The binder covered a largely helical surface of its target, the nuclease-associated modular DNA-binding 1 domain-containing protein from Ruminobacter. There, one helix presents tyrosine, threonine and cysteine side chains, with basic residues at its end and a loop offering exposed backbone nearby.

Target sequence: MTGKKTSITVRGKTFESVSEMCRHYGIGRSRWNNVIRKTGNAEKALELCLSYESDSMKKVSINGMTFNSIIEASAYFGLNPTSVYTKICRHKISAEDAISSLIRNGKAGSEHEDSE

Starting minibinder, 76 residues in four helices: SDREQVMRELALHLLRQGGVSEREVRYLMRLYRRGVRRGRSISEIFRAIARVLKRRGYREAYRLFLRIARELERDQ

A model of the two together, with the target as the first chain:
């Protein structure tokens, strides 16, 4: 917003700025600005923004390691995320199985670990 | 479903990687969700998004979405 920081209270918690509230809930500031403009209601806007965030990224475990997303896991193992995602979708398998399969098929590069 | 959620993650990632503005990302992800609610296949949704990307001049993202749609249609 233009001008000074404006405090905001949502779900019974008071934040000293909209930016602080957005960081707390892990929502994008530009999305918040658009949604609050359309709804005119902070509680409704937060509900809608959180709905978007809950649909964003699914955590995944591979070989006992936890990643915040399939994108991160793919990067760690040196895989193209598009290949991982399409394998999951086409073959109806888990992310772990898809990544394991692609690692086995791509065995030419045995240094999967980020040692560089 | 899980597959719809998984492919939504990929779509979002590719849009942002392709430099699509946040306003247009929000619009396209709304299009994705609407397609899911209306029972469209993931491939059809990706093709719909690809058409918008082409019209808006996002050629790299357009090609990726179209390629993925074709891969999802292969051998099924």
């Amino acid at each position: 917003m233009t001008g000074k920081k404006t405090s905001i209270t949502v779900r019974g918690k008071t934040f000293e700025s909209v930016s602080e509230m957005c960081r707390h809930y892990g929502i994008g500031r530009s999305r918040w600005n658009n949604v609050i403009r359309k709804t005119g209601n902070a509680e409704k806007a937060l509900e809608l923004c959180l709905s978007y965030e809950s649909d964003s990224m699914k955590k995944v475990s591979i070989n006992g390691m936890t990643f915040n997303s399939i994108i991160e896991a793919s990067a760690y193992f040196g895989l193209n995320p598009t290949s991982v995602y399409t394998k999951i979708c086409r073959h109806k398998i888990s992310a772990e199985d898809a990544i394991s399969s692609l690692i086995r098929n791509g065995k030419a590069g045995s240094e999967h670990e980020d040692s560089e | 479903s899980d597959r719809e959620q998984v492919m939504r993650e990929l779509a979002l990632h590719l849009l942002r990687q392709g430099g699509v503005s946040e306003r247009e990302v929000r619009y396209l992800m709304r299009l994705y969700r609407r397609g899911v609610r209306r029972g469209r296949s993931i491939s059809e949704i990706f093709r719909a998004i690809a058409r918008v990307l082409k019209r808006r001049g996002y050629r790299e993202a357009y090609r990726l979405f179209l390629r993925i749609a074709r891969e999802l249609e292969r051998d099924q």

All structures and binding effects described here were inferred by computation, not observed.

At the outset, V6, M7, E9 and L10 of binder helix 1 surrounded target Y85, while helix 4 lay against target T82 and C89. Each mutant was made from the best design so far, the incumbent, and compared with it.

## Mutant 1: E9D/L12F/L14F

In helix 1, E9 had touched target M57 and hydrogen-bonded to Y85 and the K58 backbone, while L12 and L14 only grazed target M57 and T82, respectively. In this variant, predicted recognition was far poorer than in the starting design. The binder could not be placed reliably, so the loss could not be traced to any one substitution.

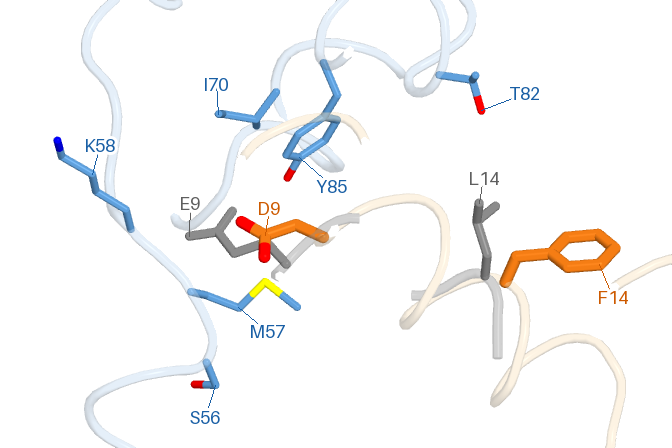
E9D and L14F laid onto the earlier pose near target M57, K58, T82 and Y85, with old side chains gray, new ones orange and target residues blue. Here and below, any dashes link polar atoms that lie close in one sampled model; some don't hold up in repeat predictions, and the text doesn't count them.

## Mutant 2: E22R

E22, in helix 2, had made no lasting contact with the target. With E22R in place, predicted binding was stronger, and this became the incumbent. The arginine lay against target Y25, G26 and E53 and hydrogen-bonded to the Y25 backbone, while its main chain bonded to that of target H24. The pose shifted: binder D2 gained a salt bridge to target K58, and binder M7 left target Y85 and C89. A long, positive side chain probably suited the neighbourhood of acidic E53 better than glutamate had.

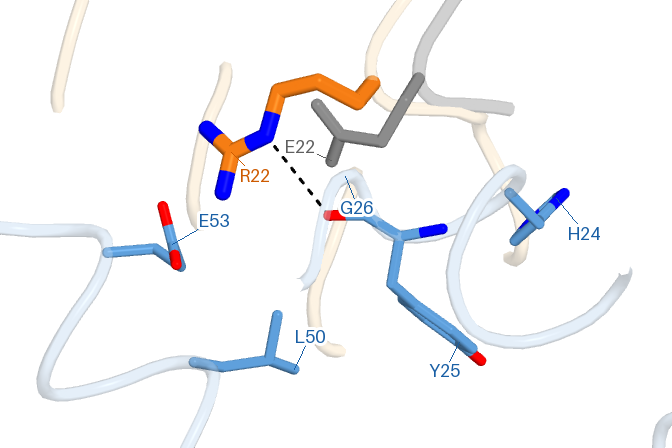
E22R near target H24, Y25, G26 and E53, with the old binder laid onto the new pose.

## Mutant 3: E9R

Binder E9 now sat against target M57, S69 and I70, hydrogen-bonding to Y85 and the backbone of I70 and I71. The E9R change seemed to hurt predicted binding badly. No trustworthy pose emerged. Backbone amides and a tyrosine hydroxyl make a natural nest for a carboxylate, and arginine, a bulkier hydrogen-bond donor, presumably could not use it.

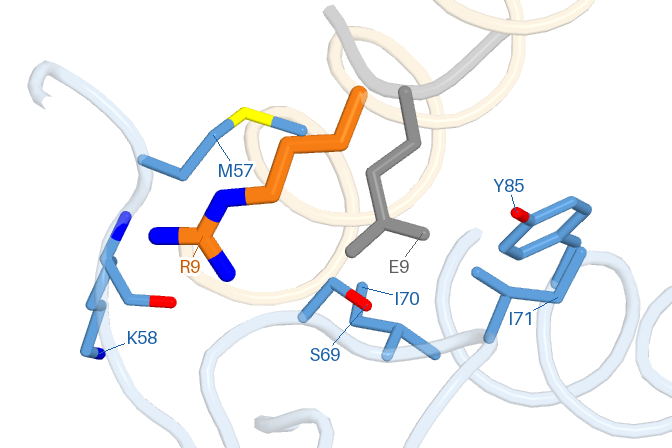
E9R laid onto the earlier pose beside target S69, I70, I71 and Y85.

## Mutant 4: L72F

L72, in helix 4, had nestled among target T86, C89 and R90. In the L72F variant, modelled recognition was far poorer than in the incumbent. The binder's placement became uncertain, perhaps because a rigid ring did not fit the space leucine had filled.

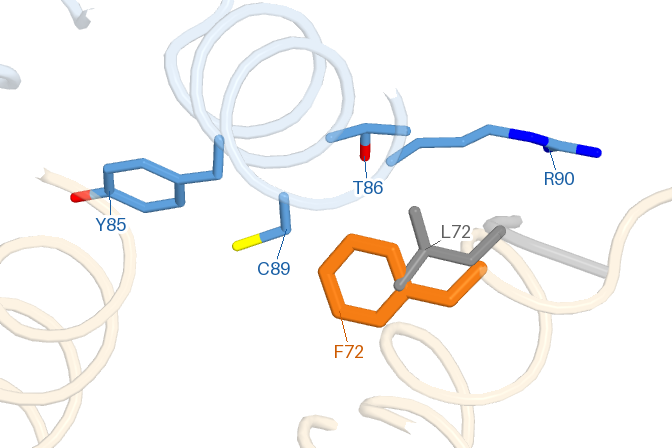
L72F with target Y85, T86, C89 and R90.

## Mutant 5: S1V

The binder's N-terminal serine had only brushed target K92. With S1V in place, computed binding was much weaker. Valine brushed K92 just as lightly, while distant binder R22 lost its hold on target Y25. The local contacts did not explain so large a drop.

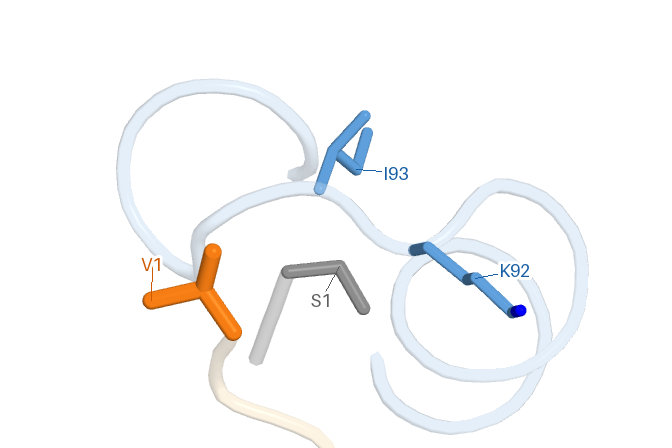
S1V beside target K92 and I93.

## Mutant 6: R16M/I42L/E71P

R16 in helix 1 had engaged target R11 and L50, I42 in helix 3 had touched target C89, and the backbone of E71 in helix 4 had bonded to target R90. Together the changes seemed to hurt greatly in the prediction. The binder adopted a different pose, with M16 against target R31 and Y52, L42 scarcely reaching target C89, and P71 disengaged. Proline may have disturbed helix 4, though its effect was not isolated.

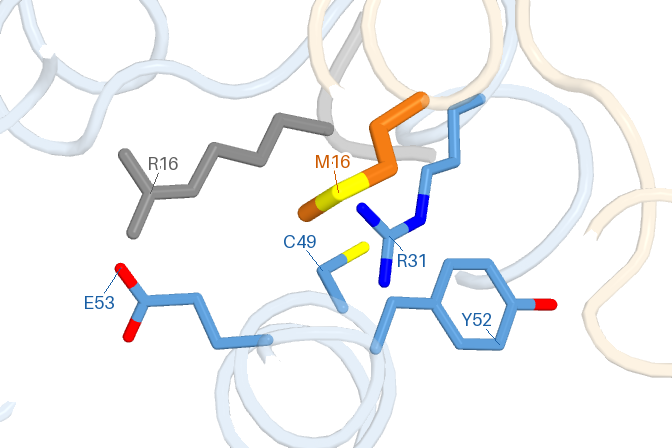
R16M near target R31 and Y52, with the old binder laid onto the new pose.

## Mutant 7: I42L/E71D

These substitutions again replaced binder I42, beside target C89, and binder E71, bonded to target R90. Predicted recognition was poorer than in the incumbent. Both contacts survived, but binder R3 lost its hydrogen bond to target C89, and binder R22 its bonds to target H24 and Y25. Altered branching or aspartate's lower helix propensity may have nudged the bundle.

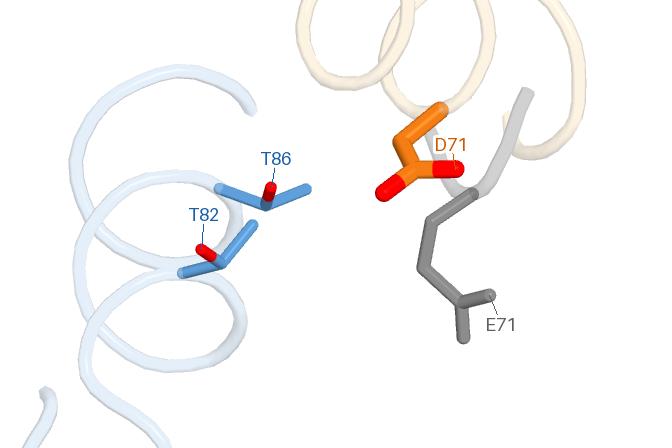
E71D with target T82 and T86.

## Mutant 8: Q5W

Q5, in helix 1, had rested on target K58 and I70 and hydrogen-bonded to the K58 backbone. With Q5W in place, binding was predicted to be weaker. Tryptophan kept those neighbours and reached target A95, but the hydrogen bond went, and binder D2 lost target S94 and A95. The ring may have crowded D2 out, outweighing contacts gained elsewhere.

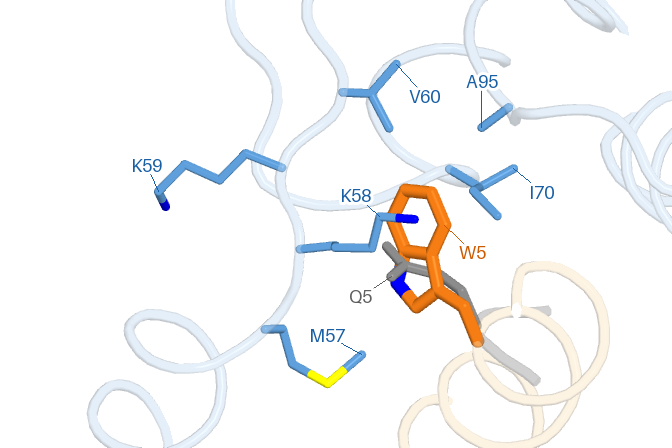
Q5W among target K58, I70 and A95.

## Mutant 9: R22V

Binder R22 had held target H24, Y25, G26 and E53. The R22V change seemed to hurt modelled binding. Valine found no stable partner, and binder G19 and S21 also let go of target H24, suggesting that arginine's reach had secured this edge of the interface.

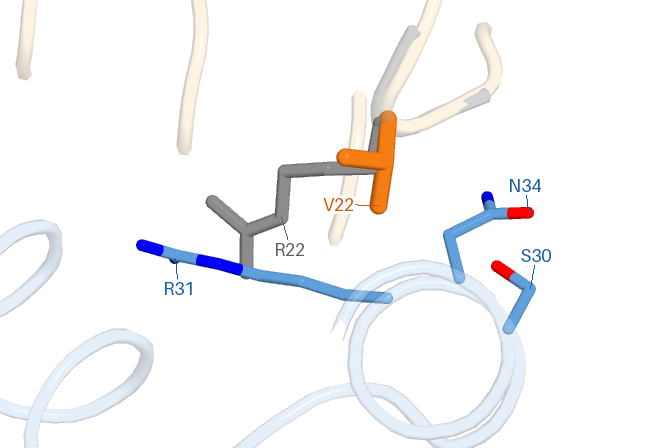
R22V near target S30, R31 and N34, with the old binder laid onto the new pose.

## Mutant 10: V6L/R22E/I42F

Binder V6 had fitted against target Y85, I88 and C89, binder I42 against C89 too, and binder R22 against the stretch around target Y25. In this variant, computed recognition was far poorer. No dependable pose was found. Restoring glutamate undid an earlier gain, and the larger side chains may also have overfilled the space around C89.

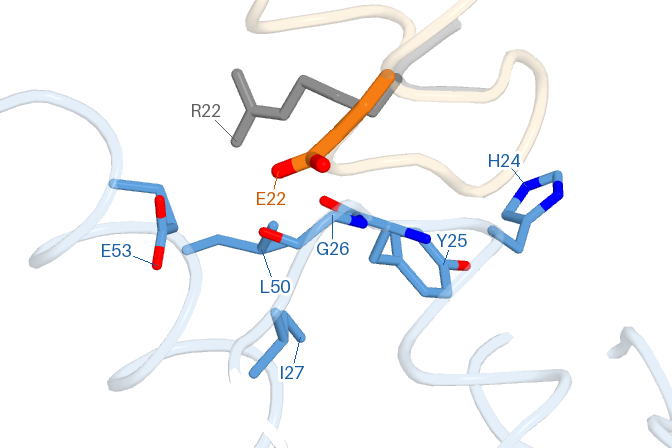
R22E laid onto the earlier pose near target H24, Y25, G26 and E53.

## Mutant 11: Q5P/E9Q/L10R

Along helix 1, Q5 had contacted target K58 and I70, E9 had occupied its hydrogen-bonding nest, and L10 had leaned on target Y85. With these substitutions in place, expected binding was far weaker. The complex could not be modelled with confidence. A helical proline, a neutralized carboxylate and a charge replacing a hydrophobic contact were all plausible causes.

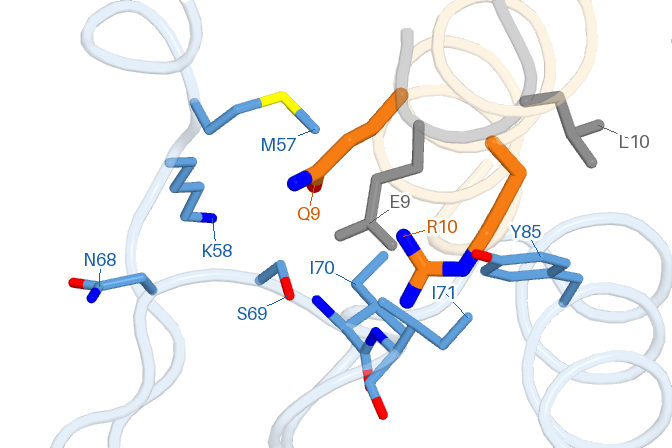
E9Q and L10R laid onto the earlier pose near target I70, I71 and Y85.

## Mutant 12: L15K/R74A/Q76L

L15, in helix 1, had lain against target Y25 and L50, whereas R74 and Q76 near the binder's C-terminus only skimmed target R90. The changes seemed to hurt predicted binding. K15 traded leucine's contacts for a salt bridge with target E53, and binder R16 and G19 lost contacts nearby. The bridge probably did not repay the lost hydrophobic packing, although the other substitutions may have contributed.

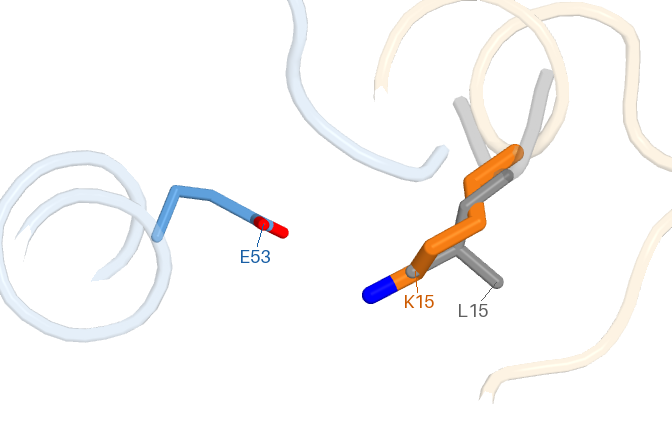
L15K and target E53, with the old binder laid onto the new pose.

## Mutant 13: R3L/V20I/Q76N

R3, in helix 1, had hydrogen-bonded to the backbone of target C89 and touched target K92 despite their like charges. Binder loop residues V20 and Q76 had hardly reached target H24 and R90. In this variant, predicted recognition was much poorer. L3 settled against target I88, C89 and K92 without the hydrogen bond, the I20 backbone bonded to target H24, and N76 stayed peripheral. Arginine's bond at the end of the target helix may have mattered more than the repulsion, but R3L was not tested alone.

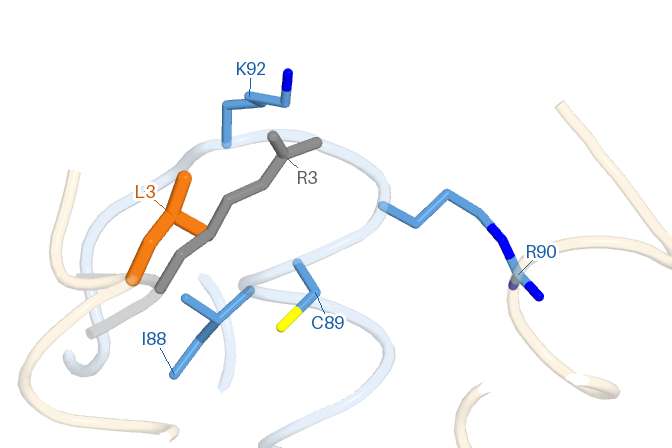
R3L beside target I88, C89 and K92.

## Mutant 14: D2P/E9D

At the start of helix 1, D2 had paired with target K58 and contacted S94 and A95, close to the target's acidic E96. Binder E9 still bonded to target I70, I71 and Y85. With D2P/E9D in place, predicted binding was stronger, and both were carried forward. P2 rested on target K92 and I93, D9 retained glutamate's hydrogen bonds, and binder H13 and I68 gained packing.

Proline is well tolerated in a helix's first turn, and the shorter acid may have drawn the binder closer. Neither could be credited alone, particularly as E9D had also appeared in mutant 1, with different companions and a different parent pose.

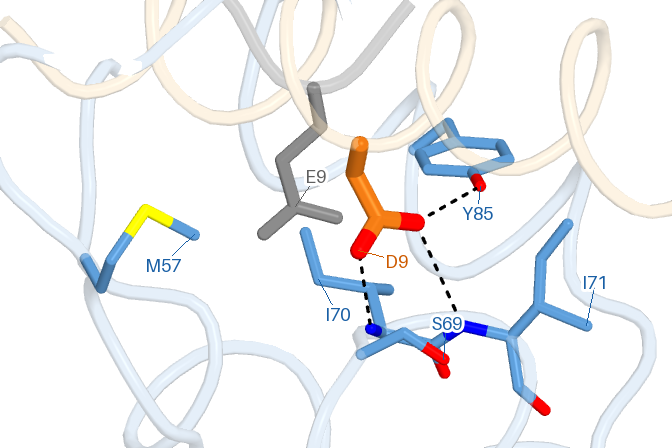
E9D among target M57, S69, I70, I71 and Y85.

## Mutant 15: L12N/R33Y/I68L

L12 in helix 1 had grazed target N68, R33 in helix 2 had no regular target partner, and I68 in helix 4 had covered target T82 and Y85. The changes seemed to help computed binding, and this mutant became the incumbent. N12 met target M57, Y33 stayed off the interface, and L68 kept isoleucine's partners. Binder Q5 and F46 also came against target I70 and C89, respectively. A subtly better fit seemed likely, though the responsible substitution was unclear.

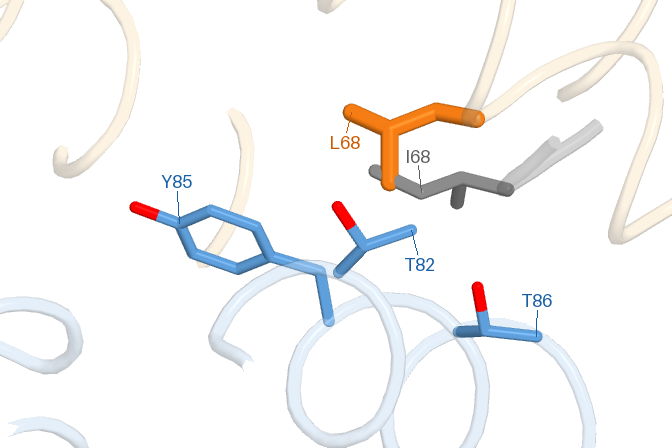
I68L with target T82, Y85 and T86.

## Mutant 16: V25A

V25, in helix 2, had pressed against target Y52. In the V25A variant, modelled recognition was far poorer than in the incumbent. No reliable pose remained. Alanine was probably too small to cover the tyrosine ring, or to support the binder's own packing there.

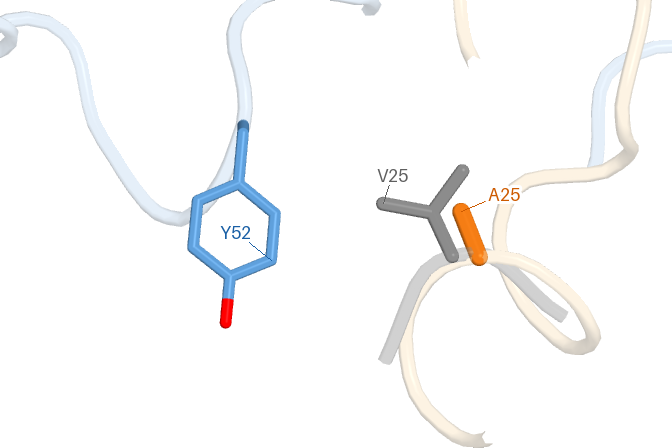
V25A laid onto the earlier pose beside target Y52.

## The resulting design

The best design was mutant 15, carrying D2P/E9D/L12N/E22R/R33Y/I68L. It was predicted to be a far better binder than the start, with a confidently modelled interface.

Final sequence: SPREQVMRDLANHLLRQGGVSRREVRYLMRLYYRGVRRGRSISEIFRAIARVLKRRGYREAYRLFLRLARELERDQ

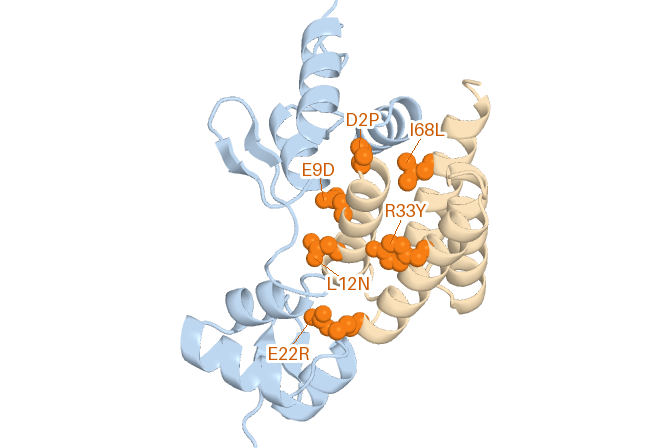
The whole final complex, with the target pale blue, the binder pale orange and side chains that differ from the start as orange spheres.

The predictions favored a carboxylate at binder position 9, aspartate in the best design, bonding to target Y85 and the I70 and I71 backbone. Around it they favored moderately sized aliphatic side chains: binder V6, L10, L68 and L72 along the target helix bearing Y85 and C89, and binder L15 and V25 against target Y52. Arginine was preferred at binder position 22, although its early contacts did not persist in the final model. Binder P2, R3 and N12 had support only from combined substitutions, while binder R16 and D75 supplied salt bridges to target E47 and R90.

The predictions argued against reversing the charge at binder position 9, placing large aromatics at 5 or 72, shrinking 22 or 25 and, for no evident reason, putting valine at 1. Less directly, they also disfavored charges at 10 and 15 and prolines beyond a helix's first turn.